The target is a bacterial Mga helix-turn-helix domain-containing protein, or possibly one domain of it. Its sequence is: MLDILSKKMKRQLLLLKLLFEGETYRFQELEHQLNCSSKTLRNDLIDIDSYAKEIKIHTDRESGVYAEIAPHVTEEYVYRTIMNESIEYHFLESILLNRYTNYLELAEQLFISESTLRRMVNRINLVLKHYHLRIRGLIRLTGEKQMIEKLTIHLLLEKYISLEEAFSEEICKKARQLLSTYIEKNQLQELIAKLGHREHDQLLFFTASQLYQLENEKQFLERE

The site is built mostly from helices, where leucines, isoleucines and aromatic rings lie among polar and charged side chains. A minibinder of 63 residues faces it, chiefly with its first and third helices. The starting binder is: MSSKELFRFYLLFLMLAFTLPSISKPTVKKAIKEVKKEIKESDDPEELEIQLGKRFVDIVENQ

Every structure here is computed, and every verdict on binding is drawn from those models, with nothing measured. Each design is made from the running best, initially the starting binder, and compared with it.

What happens if the binder's last residue, which only grazes the target's Gln146, changes from Gln63 to Glu? The design is predicted to bind far worse, and the mutation is dropped. No reliable bound arrangement emerges, and so faint an original contact does not explain so large a loss.

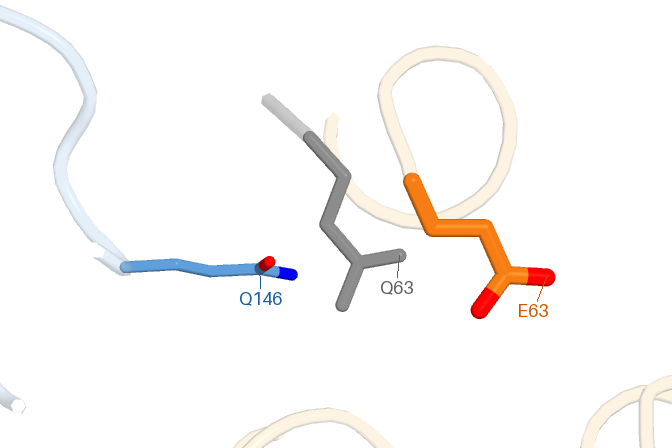
Gln63 to Glu beside the target's Gln146, with the old side chain in gray, the new one in orange and the target in blue. Dashes in these pictures mark polar contacts in a single prediction; some don't hold up in repeat predictions, and the text doesn't count them.

How about Thr19 to Val, in the binder's first helix, where the threonine rests against the target's Gln202? This design comes out ahead in the prediction and becomes the running best. Val19 keeps Gln202 and also reaches the target's Glu199 and Leu203. Valine has nearly the shape of threonine, with a methyl in place of the hydroxyl, which probably suits the nearby leucine and the carbon stems of the polar residues.

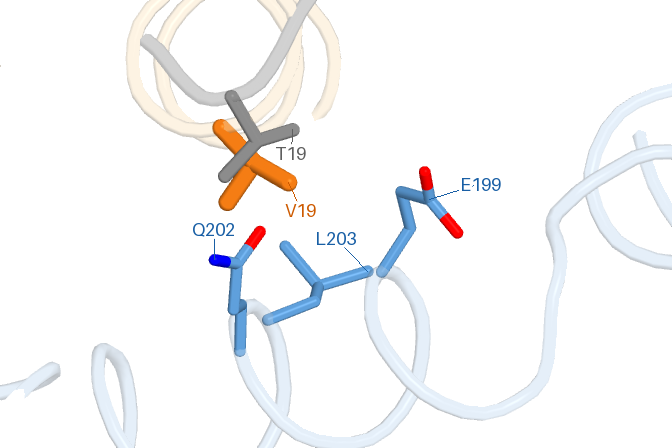
Thr19 to Val, with the target's Glu199, Gln202 and Leu203.

What if Met15 to Val and Ile59 to Lys are made together? The binder's Met15 lies against the target's Leu179, Leu203 and Thr207, and its Ile59 against Glu149 and Phe206. The pair gives a far poorer predicted binder with no dependable pose, and neither mutation is kept. Valine may leave a gap, and lysine may put a charge against an aromatic ring, but their effects cannot be separated.

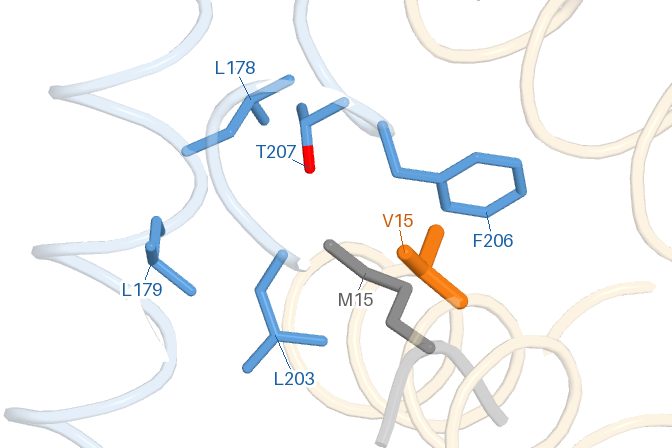
Met15 to Val, among the target's Leu178, Leu179, Leu203, Phe206 and Thr207.

The binder's Phe9 leans on the target's Asn186 and Leu188, so what does Phe9 to His do? The design falls far behind in the prediction and cannot be placed on the target with confidence. Histidine is still a ring, but a smaller and more polar one, and it likely makes a poor partner for the leucine.

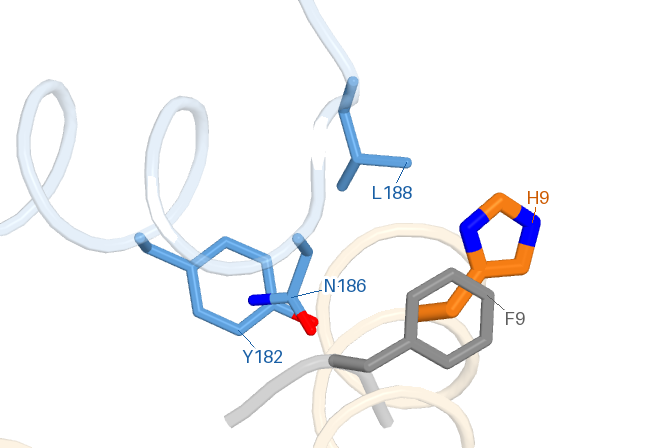
Phe9 to His, near the target's Tyr182, Asn186 and Leu188.

In the binder's third helix, what follows from Val60 to Pro, given that the valine just brushes the target's Gln146? Predicted binding is far worse, with no trustworthy model of the complex. Proline lacks the backbone hydrogen that a helix uses for bonding, so it may distort this stretch and displace neighbours such as the binder's Ile59.

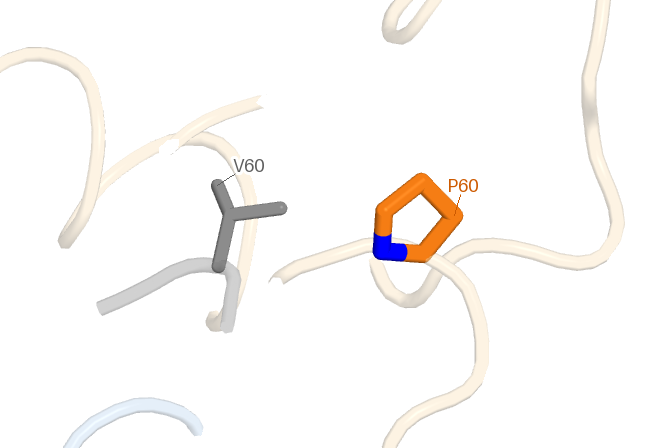
Val60 to Pro, laid onto the running best's pose.

What about Leu12 to Tyr, where the binder's leucine nestles among the target's Tyr182, Ile183 and Leu188? By the score this design is far inferior, and its position on the target is uncertain. A plausible reading is that this largely nonpolar spot accommodates a leucine but lacks room for a long, rigid ring tipped with a hydroxyl.

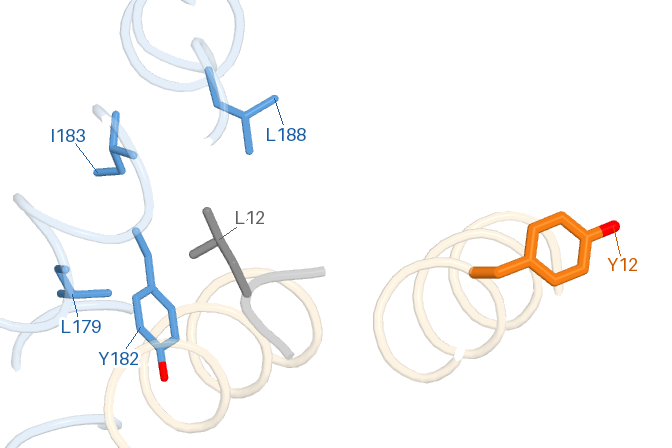
Leu12 to Tyr, overlaid on the earlier pose with the target's Leu179, Tyr182, Ile183 and Leu188.

The binder's Arg8 touches the target's Tyr182 and sits close to the like charge of Lys185, so how does Arg8 to Asp fare? It comes out about level in the prediction, and Arg8 stays. Asp8 keeps the tyrosine contact and forms a salt bridge with Lys185. Elsewhere, the binder's Met15 trades the target's Thr207 for Tyr182, and the binder's Leu16 loses Ile192. Those shifts may offset the charge pairing, or the bridge may simply be worth little where water competes for it.

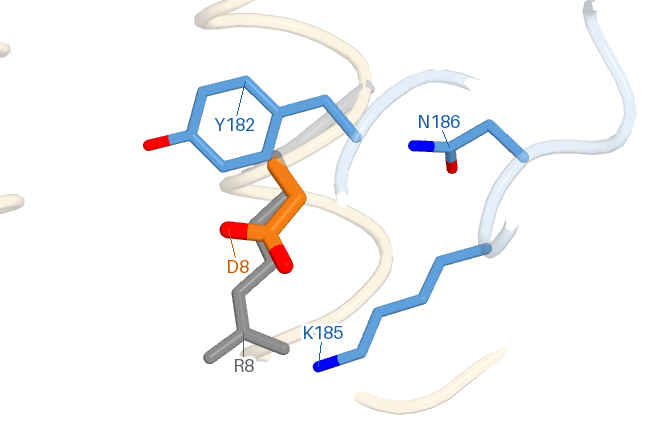
Arg8 to Asp, with the target's Tyr182, Lys185 and Asn186.

What does Gln63 to Asp do, now that the binder's terminal glutamine lies against the target's Gln146 and hydrogen bonds to it? The design is predicted to bind about as well, and the running best stands. Asp63 gives up Gln146 and only skims the target's Glu144, suggesting that the hydrogen bond matters little. Negative charge alone is therefore an unlikely explanation for the earlier glutamate result, although that design still had Thr19.

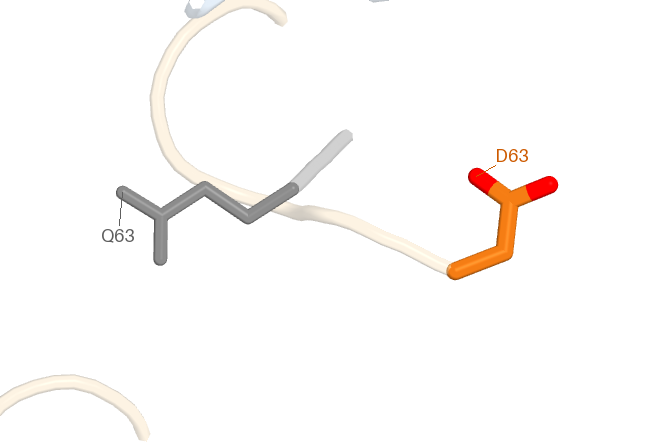
Gln63 to Asp, with the old binder laid onto the new pose.

Where the binder's Gln51 meets the target's Leu214, what comes of Gln51 to Ile? The result is a poorer predicted binder, so glutamine remains. Ile51 still touches Leu214 and gains no new partner. The contacts do not account for the decline, but evidently facing a leucine does not guarantee that a greasier residue will help.

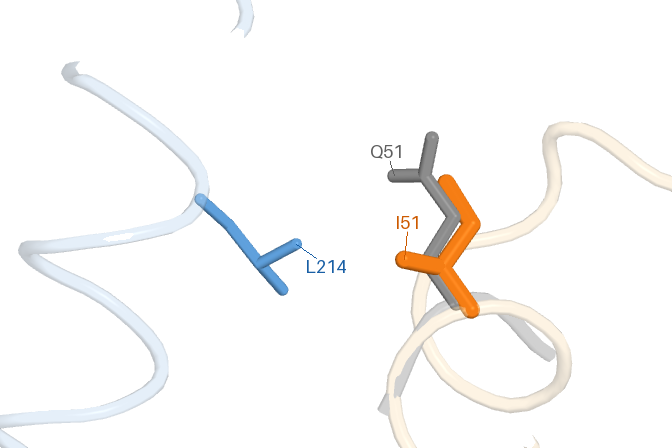
Gln51 to Ile, beside the target's Leu214.

And Val19 to Leu, which lengthens a binder side chain already touching the target's Glu199, Gln202 and Leu203? The two designs are about equal by the score, and valine is retained. Leu19 exchanges Glu199 for the target's Phe206, while the binder's Met15 loses Leu179. The position seems to accept either nonpolar residue, with no net reward for extra size.

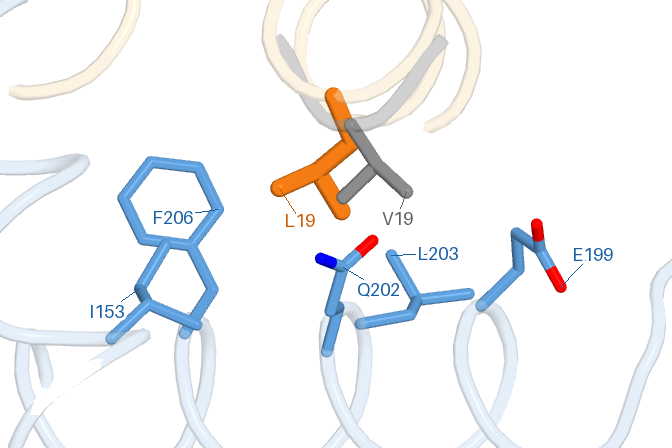
Val19 to Leu, with the target's Ile153, Glu199, Gln202, Leu203 and Phe206.

What should we expect from Met1 to Gln, at a binder terminus that makes only glancing contact with the target's Asn186? This design is predicted to bind far worse, and no convincing complex appears. Nothing in the methionine's slight contact explains an effect of that size.

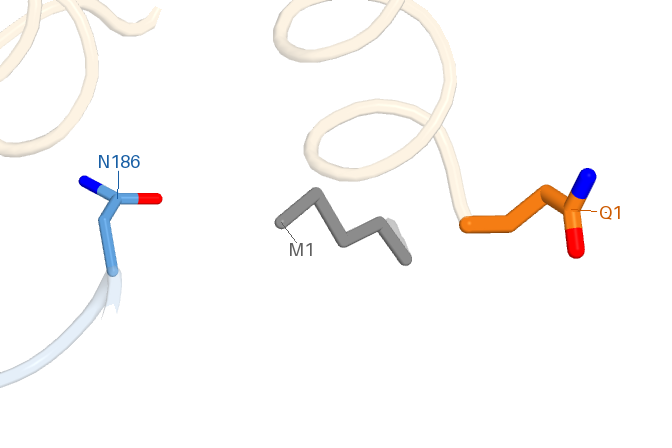
Met1 to Gln, overlaid on the earlier pose near the target's Asn186.

The binder's Phe56 presses against the target's Phe206 and Gln210, so where does Phe56 to Ser leave the design? It lands far behind in the prediction, without a credible pose. Serine is small and polar, and it probably leaves the target's ring uncovered and a hollow where the binder's ring sat.

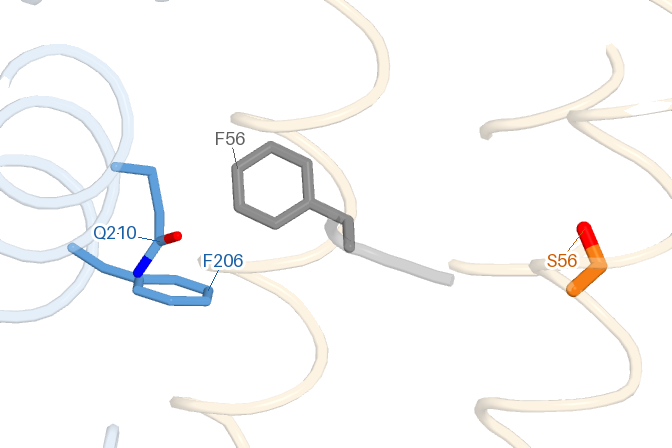
Phe56 to Ser, overlaid on the earlier pose with the target's Phe206 and Gln210.

How does Met15 to Leu turn out, at the binder position that meets the target's Leu179, Leu203 and Thr207? Predicted binding is essentially unchanged, and methionine stays. Leu15 holds on to Leu203 and picks up the target's Phe206 while losing the other partners. Methionine itself thus appears dispensable, provided a nonpolar side chain of similar bulk takes its place.

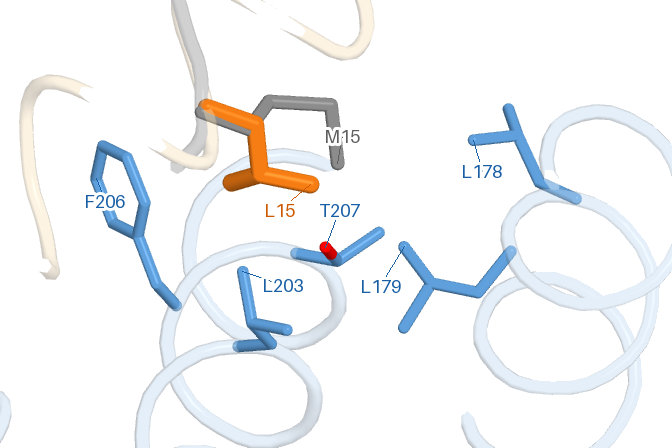
Met15 to Leu, among the target's Leu178, Leu179, Leu203, Phe206 and Thr207.

In the binder's tail, what is the effect of Asn62 to His, where the asparagine scarcely reaches the target's Glu144? The prediction is roughly a tie, and the mutation is not carried forward. His62 brushes both Glu144 and the target's Gln146, presumably too lightly to matter.

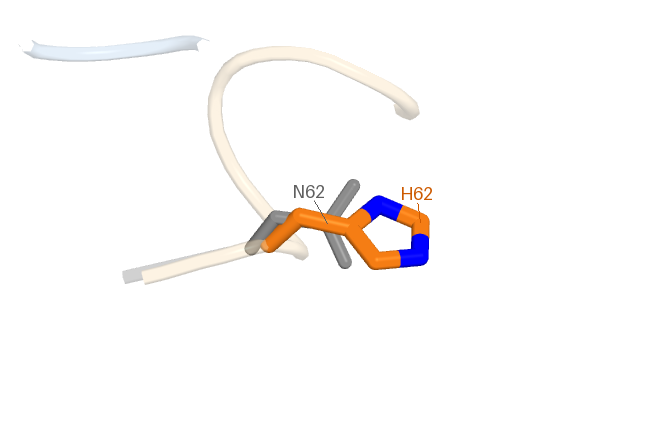
A close view of Asn62 to His on the binder.

The binder's Glu49 lies against the target's Tyr182 and hydrogen bonds to it, so what does Glu49 to Phe bring? It yields a much poorer predicted binder, whose placement is unreliable. Two aromatic rings can pair well, but phenylalanine cannot replace the glutamate's hydrogen bond, and it may crowd a tyrosine already flanked by the binder's first helix.

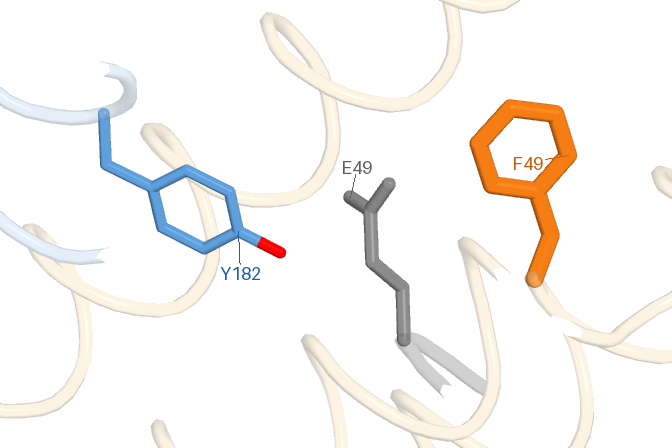
Glu49 to Phe, overlaid on the earlier pose beside the target's Tyr182.

What of Phe13 to Ile, at a position in the binder's first helix that has no consistent contact with the target? The design is superior by the score, and Ile13 joins Val19 in the running best. The isoleucine makes no steady contact either, so the interface offers no direct explanation. It might improve how the binder's own helices fit together, but that is conjecture.

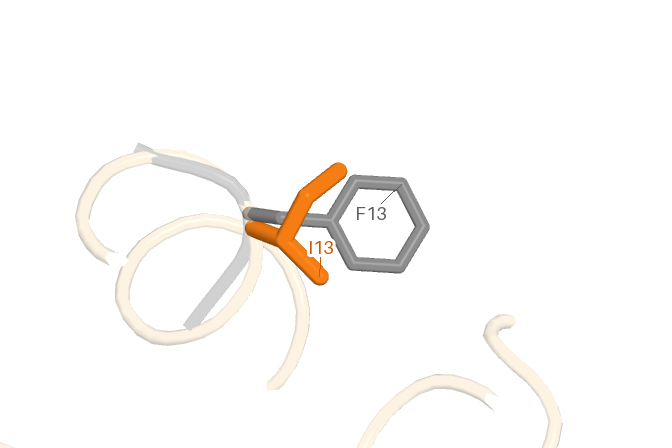
A close view of Phe13 to Ile on the binder.

What happens with Arg55 to Tyr? The binder's arginine hydrogen bonds to the target's Gln210 and Gln213, rests on Leu214 and forms a salt bridge with Glu217. The design is predicted to bind far worse, with no well-defined pose, and is set aside. Arginine combines a flexible carbon stem with a charged tip rich in hydrogen bond donors, and a stiff, neutral tyrosine probably cannot serve the same partners.

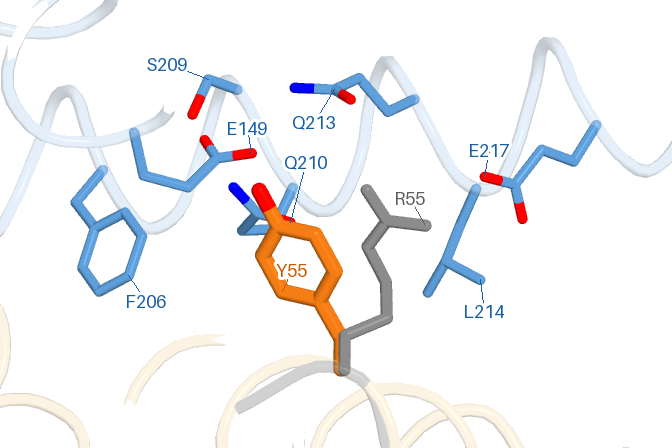
Arg55 to Tyr, overlaid on the earlier pose with target residues including Gln210, Gln213, Leu214 and Glu217.

How do Phe56 to Ile and Val60 to Phe fare together? In the running best, Phe56 touches the target's Phe206 and Gln210, while Val60 has no lasting target contact. The pair makes a better predicted binder, and both mutations are kept. Ile56 retains Phe206 but not Gln210, and Phe60 settles against the target's Gln146.

Other binder residues shift too: Met15 moves from Leu179 and Leu203 to Phe206, Leu52 trades Leu211 for Leu178, and Arg55 adds packing against Gln213. Isoleucine may preserve nonpolar cover that serine cannot give, while the new ring extends the interface, but neither mutation can be credited alone.

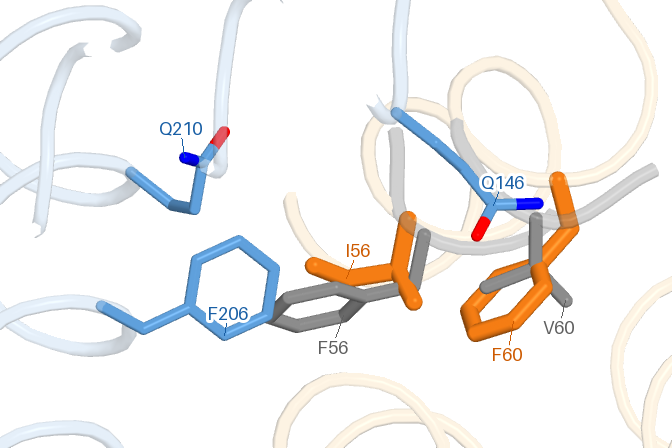
Phe56 to Ile and Val60 to Phe, with the target's Gln146, Phe206 and Gln210.

This design is the best overall and is predicted to bind far better than the start, with a confidently modelled interface. It carries Phe13 to Ile, Thr19 to Val, Phe56 to Ile and Val60 to Phe, giving the sequence: MSSKELFRFYLLILMLAFVLPSISKPTVKKAIKEVKKEIKESDDPEELEIQLGKRIVDIFENQ

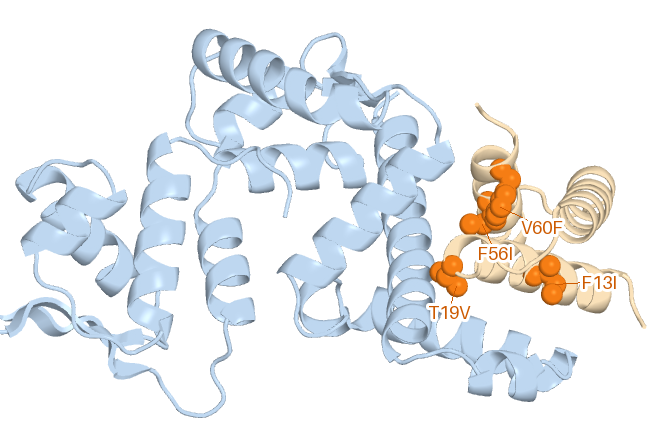
The whole final complex, with the target in pale blue, the binder in pale orange and the side chains that differ from the start as orange spheres.

So what does this target want from a binder? On the binder's first helix, the predictions favor a nonpolar face of well-matched sizes: Phe9 and Leu12 against the target's Leu188 and its neighbours, methionine or leucine at position 15, and valine or leucine at position 19 near the target's Leu203. The binder's Leu11, Leu16 and Phe18 also line the interface, though none is varied here. Away from the contacts, isoleucine is preferred to phenylalanine at position 13.

On the third helix, they favor nonpolar bulk over the target's Phe206, best supplied by Ile56 and Ile59 with Phe60 alongside on the target's Gln146. They also favor keeping specific polar partners, namely Glu49 for the target's Tyr182 and Arg55 for its Gln210, Gln213 and Glu217, and they prefer glutamine to isoleucine at position 51. The binder's ends tolerate some mutations and respond sharply to others, for reasons the contacts leave unclear. The things to avoid, by these predictions, are polar or oversized side chains in the nonpolar face, aromatic rings in place of Glu49 or Arg55, and proline in the third helix.